# Shaping a minibinder for a hemerythrin-like protein

The target is a hemerythrin-like domain-containing protein from Betaproteobacteria: MFSTAASLPGFDSPIELLLACHDKVRHFAGLCSRLEQHAARHGADEEARAAAASVLRYFQLAAPLHHADEEEDLFPALRELDDAGLSASIDELDAEHEYLGELWCCVHPWLEAMSSGTSDPAPPELEAFSTLYPEHALREEREVYPAAVRLPHDRLAGIGQRMAQRRGARQGP

The starting design is a 72-residue minibinder: NSNRNRTPAEAVDYAEFKAAFDEAQAILEGATELTPEQRRRLFYLSETMYALAMVASPEDREELLDGLRALQ

This is the structural model for those sequences.
Amino acid sequence: MFSTAASLPGFDSPIELLLACHDKVRHFAGLCSRLEQHAARHGADEEARAAAASVLRYFQLAAPLHHADEEEDLFPALRELDDAGLSASIDELDAEHEYLGELWCCVHPWLEAMSSGTSDPAPPELEAFSTLYPEHALREEREVYPAAVRLPHDRLAGIGQRMAQRRGARQGP
Amino acid sequence: NSNRNRTPAEAVDYAEFKAAFDEAQAILEGATELTPEQRRRLFYLSETMYALAMVASPEDREELLDGLRALQ
Repeated sequence: MFSTAASLPGFDSPIELLLACHDKVRHFAGLCSRLEQHAARHGADEEARAAAASVLRYFQLAAPLHHADEEEDLFPALRELDDAGLSASIDELDAEHEYLGELWCCVHPWLEAMSSGTSDPAPPELEAFSTLYPEHALREEREVYPAAVRLPHDRLAGIGQRMAQRRGARQGP
Repeated sequence: NSNRNRTPAEAVDYAEFKAAFDEAQAILEGATELTPEQRRRLFYLSETMYALAMVASPEDREELLDGLRALQ
């Protein structure tokens, strides 16, 4: 599907936006691992401080919006399909959001120290955080997101509207 | 406003938004049709800009949202 007046994709493509959020999750989780390696060689130099700050902003501010899109809108809609295997996958992934939050609580102080110029040893939870988050996203992409084609068109459009509202984007009537 | 006094964190976020905006604008101005790769990149940049607008100070937020609207 091509637009002759090319424009920025919006909330009328909610699954593509969720996939883009997963690209960011993989990017920032990977950056955590590279930051650890970088800081081991160079300490908390300017590059390390900037990387730590950007990881902090993403996981503190943007990632919760992505989880809310799933927990408040997509997952409930997919559960309405009454597919036991799908619902079991959703239950496991929904619970995994809590575990990822627990890992973040351990990783977060290390990033705050780094962003302020202190190169503390990385917490032992860093490896799990940076490995499980991308695996979690991949599992959603394989087991859950494909079922969205089964949603009525207006249900999917409503998910997009809620995603926009959550972000303060202005919507036409 | 680009010349407003910002804290260091606000300045980093504003610069990150501006970089995403400039890249999105360049892709859009350079194409009458978008390749699948360009579409994926634009979704990535769009998500980045919305997330940054959500966490921006009130003084920056309307400017950033207006910028996003101009790309649509």

The site spans three parts of the target: an N-terminal loop around A6 to F11, a helical face that includes E16, L17, K24, R57 and L61, and a C-terminal stretch around R167 and R170. The binder's helix 2 lies across the site, with helices 1 and 3 adding contacts of their own.

The structures and binding outcomes described here come from a structure prediction model, and none has been measured. Each round mutates the best design so far, and mutations always refer to the binder.

## The N-terminal loop and the helical face

Round 1. The binder's L71, in helix 3, rests against target L8 and shares a backbone hydrogen bond with it. What does the aromatic swap L71F do?

Result: The modelled interaction gets weaker, and the starting design stays. The variant has no reliable pose, so its contacts are unknown. A rigid ring may fit beside L8 less easily than leucine.

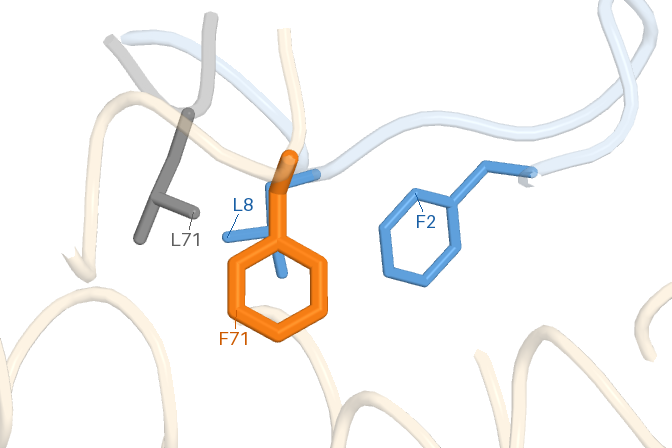
L71F near target F2 and L8, with the old side chain in gray, the new one in orange and target residues in blue. Only one of the repeated predictions is pictured each time, with dashes for its possible hydrogen bonds; the text counts only contacts that most of the models share.

Round 2. In helix 2, E47 touches target C21 and forms a salt bridge with target K24, while V55 meets target L61. How do E47R and V55S fare together?

Result: The pair comes out far behind in the prediction and is dropped. No clear pose emerges. Arginine could repel K24, and serine offers L61 little nonpolar surface, so either might be responsible.

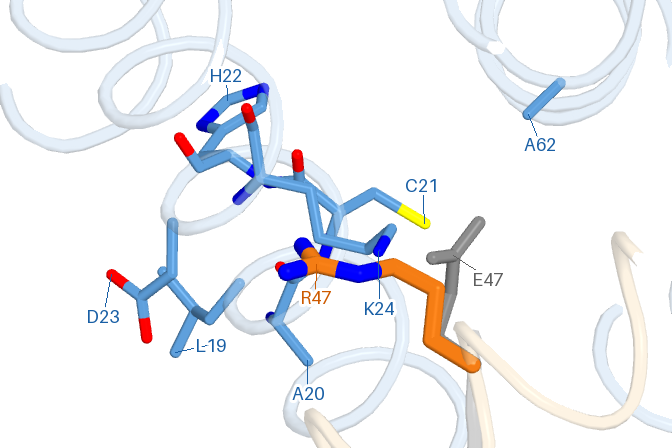
E47R with target A20, C21, D23 and K24.

Round 3. L42, also in helix 2, nestles against L8 and P9 of the target's loop. What happens when L42K puts a charge there?

Result: This is expected to hurt badly, so leucine stays. The binder's placement becomes uncertain, plausibly because lysine must shed water to sit between nonpolar residues that cannot satisfy its charge.

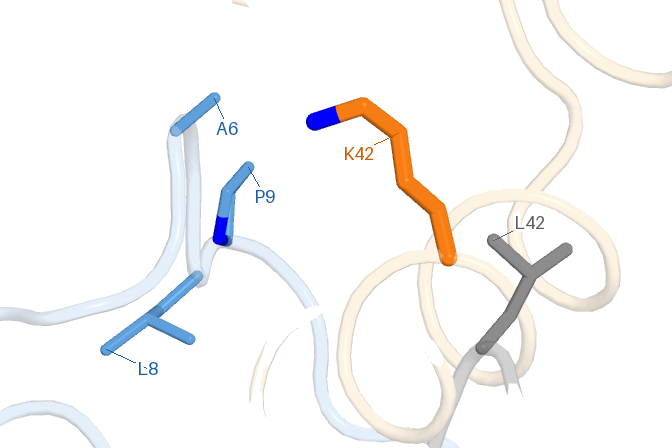
L42K beside target A6, L8 and P9.

Round 4. On helix 1, D13 makes a salt bridge with target R57, and L28 lies along target A6, S7 and L8. What comes of D13K with L28F?

Result: The modelled interaction gets much weaker, and neither mutation is kept. Without a dependable pose, both explanations remain open: lysine may repel R57, or phenylalanine may crowd the loop.

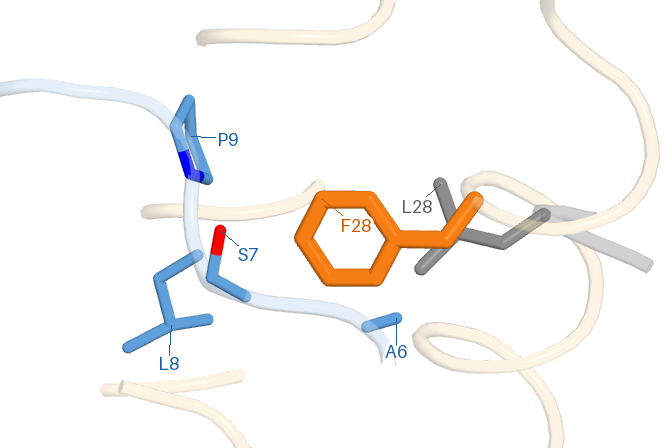
L28F alongside target A6, S7, L8 and P9.

Round 5. F43 in helix 2 sits among target P9, S13, E16 and L17, one turn from E47 and its contacts with target C21 and K24. What if F43H joins E47Y?

Result: The variant falls behind in the prediction and is set aside, its pose unresolved. Histidine may be too polar to replace phenylalanine, or tyrosine too bulky for position 47.

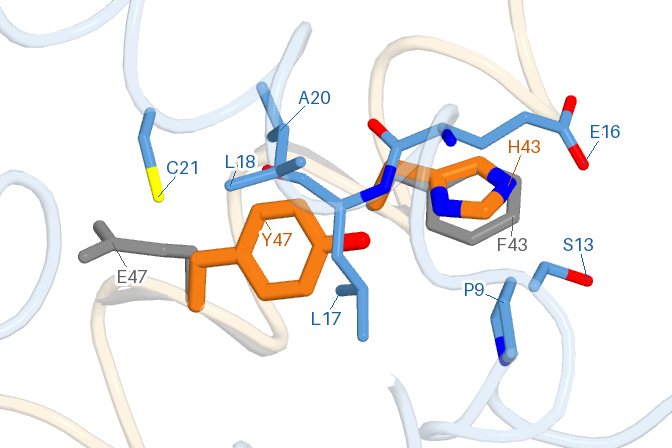
F43H and E47Y among target P9, S13, E16, L17 and C21.

Round 6. L34, in the loop before helix 2, touches target A6, while E47 faces target C21 and K24. How does the design take L34F and E47F?

Result: Together they are expected to hurt a great deal, and both are discarded. The new contacts cannot be read with confidence, though either ring could demand more room than is available.

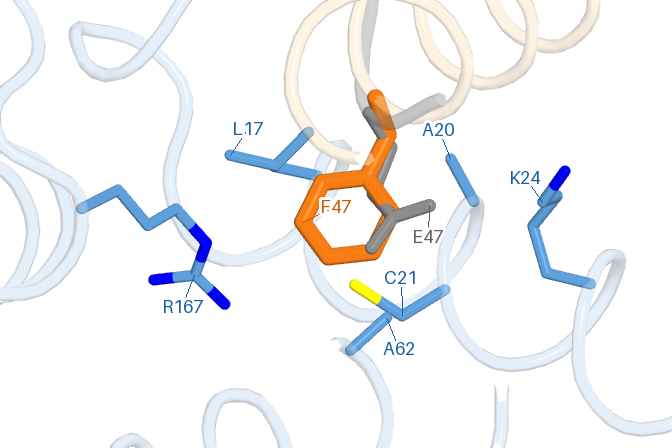
E47F with target L17, A20, C21, K24 and R167.

Round 7. Helix 1's L28 covers target A6 to L8, whereas the binder's loop residue E33 has no lasting target contact. What is the effect of L28K plus E33Q?

Result: The modelled interaction weakens, leaving the starting design in place. There is no trustworthy pose, but L28K is the likelier cause, since it puts a charge where leucine made nonpolar contact.

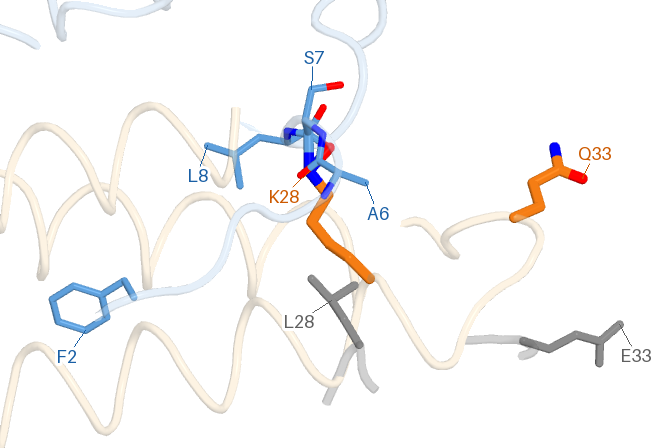
L28K and E33Q with target F2, A6, S7 and L8.

## The rim of the interface

Round 8. R40 in helix 2 only grazes target D23, and L68 in helix 3 just reaches target L8. Where do R40M and L68M leave the design?

Result: It comes out behind in the prediction, so neither carries forward. The pose is uncertain, and such light contacts explain little, although arginine could attract D23 even from a distance.

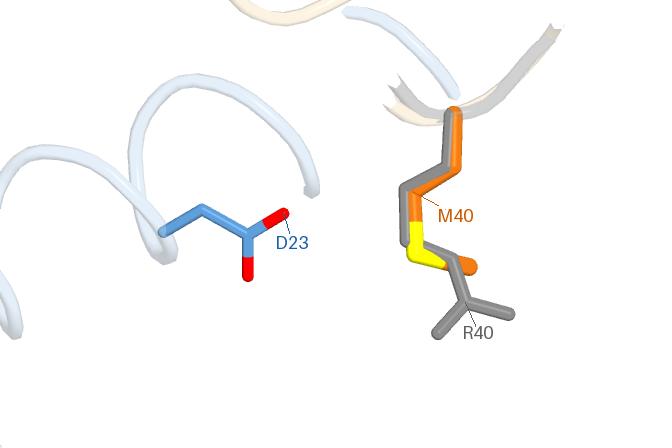
R40M near target D23.

Round 9. R69 in helix 3 lies against target R170, putting two positive charges close together. Does R69K make a difference?

Result: The prediction is essentially unchanged, and the starting design stays. Lysine makes no persistent target contact. It also keeps the positive charge, which may be why so little changes.

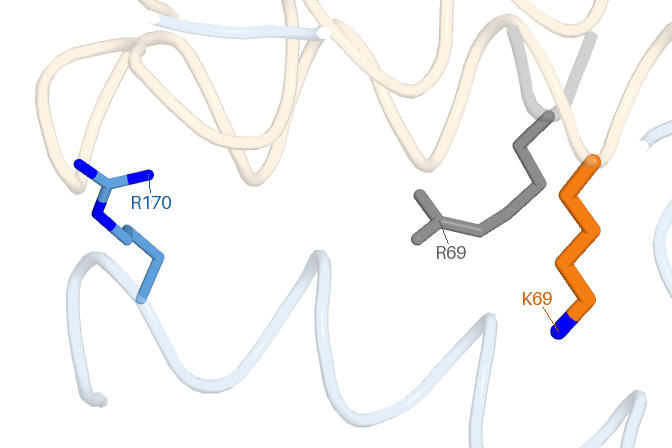
R69K near target R170.

Round 10. The binder's C-terminal residue, Q72, brushes target S7 and L8. What does the nonpolar Q72I do here?

Result: It is expected to hurt and is left out. The model does not settle on a pose, and glutamine's faint contacts do not explain the loss.

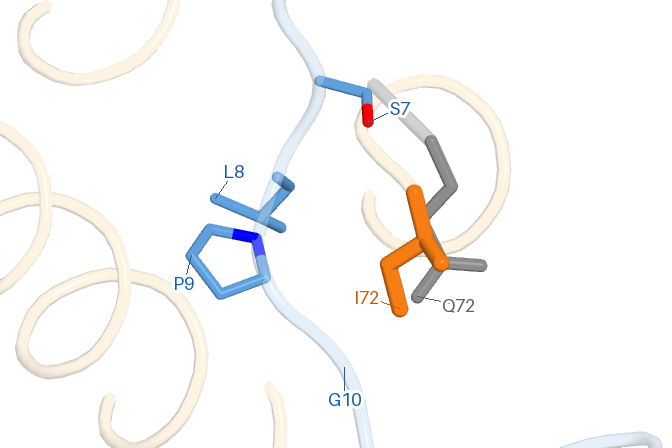
Q72I with target S7, L8, P9 and G10.

## Along helix 2

Round 11. Back at the binder's L42, which contacts target L8 and P9, how does the smaller but still nonpolar L42V compare?

Result: The modelled interaction gets weaker, though less so than with lysine, and leucine is retained. No firm pose is available. Valine may fall short of the loop, and its branching near the backbone suits a helix less well.

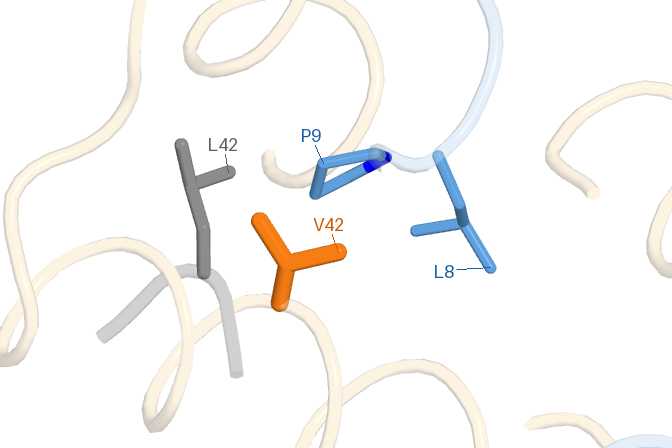
L42V beside target L8 and P9.

Round 12. Farther along helix 2, A51 meets target A62 and V55 meets target L61. What follows from A51L with V55K?

Result: This variant trails in the prediction and is dropped. Its contacts are unresolved. Lysine may be a poor partner for nonpolar L61, but its effect cannot be separated from that of A51L.

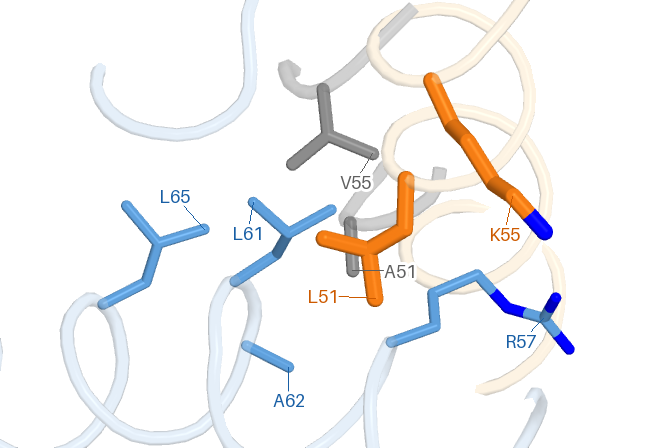
A51L and V55K near target R57, L61, A62 and L65.

Round 13. The binder's loop residue L34 touches target A6, and R39, early in helix 2, forms a salt bridge with target E16. What about L34Q with R39Y?

Result: The pair lands far behind in the prediction and is not kept. There is no convincing pose to inspect, but tyrosine cannot make the salt bridge, and glutamine is probably a poorer match for A6.

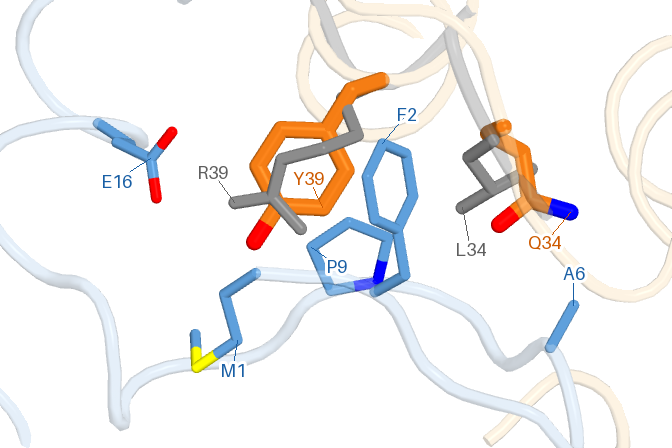
L34Q and R39Y with target A6, P9 and E16.

## Around target K24 and R170

Round 14. T48 in helix 2 hydrogen-bonds to target K24, and R69 in helix 3 sits by target R170. What happens when T48D and R69E make both acidic?

Result: The combination is expected to hurt, so the starting design remains. No pose is reliable, and charge alone does not explain the outcome, since both positions had faced positive residues.

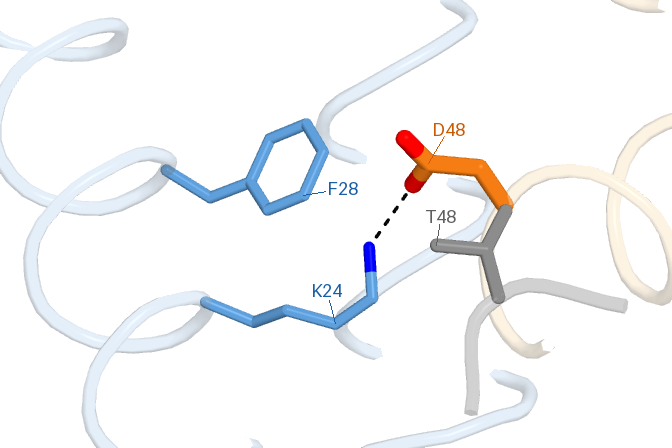
T48D near target K24 and F28.

Round 15. With T48 left as it is, what does R69E do alone, replacing the helix 3 arginine beside target R170?

Result: The modelled interaction gets stronger, and this becomes the best design so far. E69 forms a salt bridge with R170. The binder's E62 and D66 now do so too, and its L65 leans on the same arginine. Removing the repulsion apparently lets this stretch of helix 3 gather around R170.

The comparison also points to T48D as the liability in round 14. Aspartate's poor fit in helices is one possible reason.

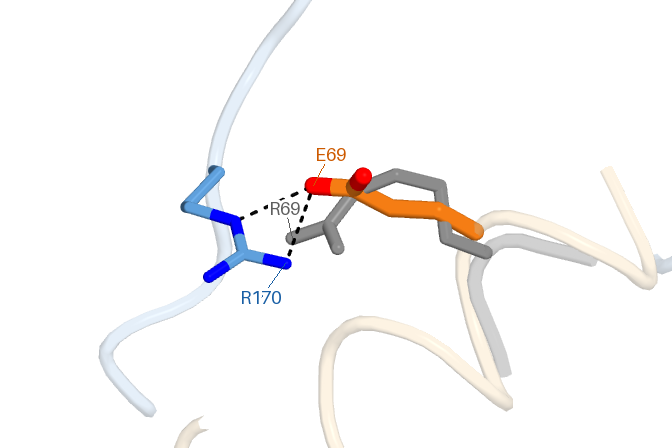
R69E beside target R170.

Round 16. In the design carrying R69E, helix 1's D13 pairs with target R57, while helix 2's E47 touches target L17 and C21 and pairs with K24. What if D13L and E47L replace both salt-bridging acids with leucine?

Result: The variant comes out far ahead in the prediction, and both mutations carry forward. L13 rests against target R57, and L47 fits among target L17, A20, C21, K24 and R167.

That pocket seems to favor nonpolar packing, since even lysine and arginine have long hydrocarbon stems. Leucine may match its shape better than the rings tried earlier. Still, neither mutation is tested alone, so the gain belongs to the pair.

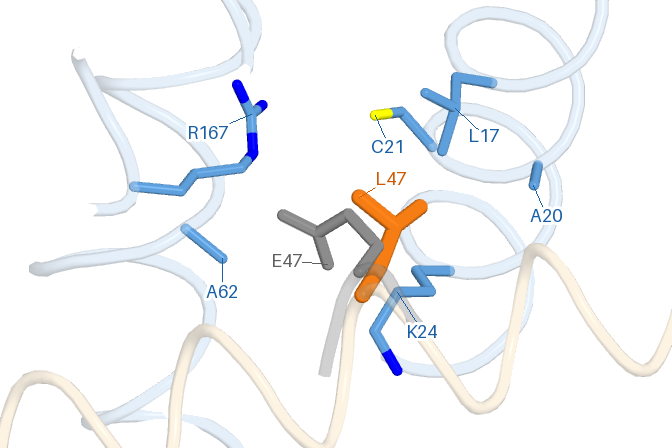
E47L among target L17, A20, C21, K24 and R167.

Round 17. In the best design so far, A51 in helix 2 only skims target L61, while L71 in helix 3 keeps its packing and backbone hydrogen bond with target L8. How do A51K and L71V fare?

Result: The modelled interaction becomes much weaker, and both are discarded. The pose is unclear. Lysine might be repelled by target K24, and the shorter valine might loosen the contact with L8.

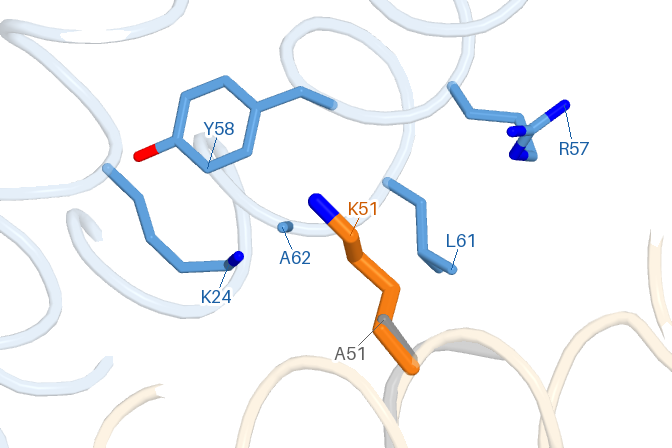
A51K near target K24, R57, L61 and A62.

Round 18. A51 lightly touches target L61, as helix 3's L68 does target L8. What do A51E and L68I bring?

Result: The pair is expected to help, and both are kept. E51 forms a salt bridge with target K24 and touches target A62, while I68 still only grazes L8. Elsewhere, binder M49 gains contact with target L8. Packing is lost between binder L13 and target R57, binder Y50 and target R167, and binder E69 and target R170, although E69 keeps its salt bridge.

Giving K24 an acidic partner again is a plausible reason for the gain, but L68I may contribute too.

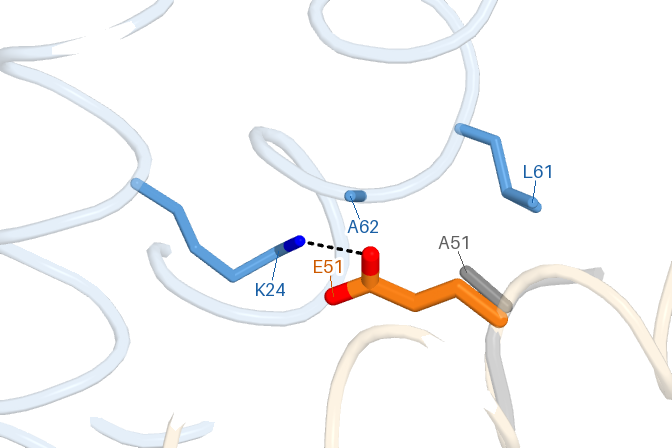
A51E with target K24, L61 and A62.

## The whole interface

The best design overall carries D13L, E47L, A51E, L68I and R69E, and comes out far ahead of the start in the prediction, with a confidently modelled interface.

Its sequence is: NSNRNRTPAEAVLYAEFKAAFDEAQAILEGATELTPEQRRRLFYLSLTMYELAMVASPEDREELLDGIEALQ

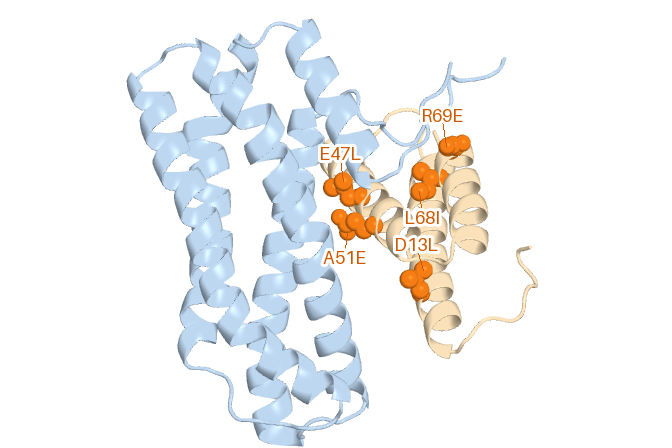
The final complex, with the target in pale blue, the binder in pale orange and the side chains that differ from the start as orange spheres.

## What this target wants from a binder

At the target's N-terminal loop, the predictions favor nonpolar side chains around A6, L8 and P9, supplied by binder leucines 28, 34, 42 and 71. The evidence is most direct at 42, where lysine and valine each fall behind, and at 71, where phenylalanine does. Next door, Q72 is preferred to isoleucine.

On the helical face, they favor a nonpolar center of binder F43, L47, M54 and V55, bordered by polar partners: R39 for target E16, R40 for target D23, and T48 and E51 for target K24. Aspartate at 48 is best avoided. Variants with rings at 47, or positive charges at 13, 28, 47, 51 or 55, also fare worse, though each of those changes comes with a second mutation.

At the target's C-terminal stretch, the predictions favor an acidic patch of binder E62, D66 and E69 around target R170, with glutamate preferred to either arginine or lysine at position 69.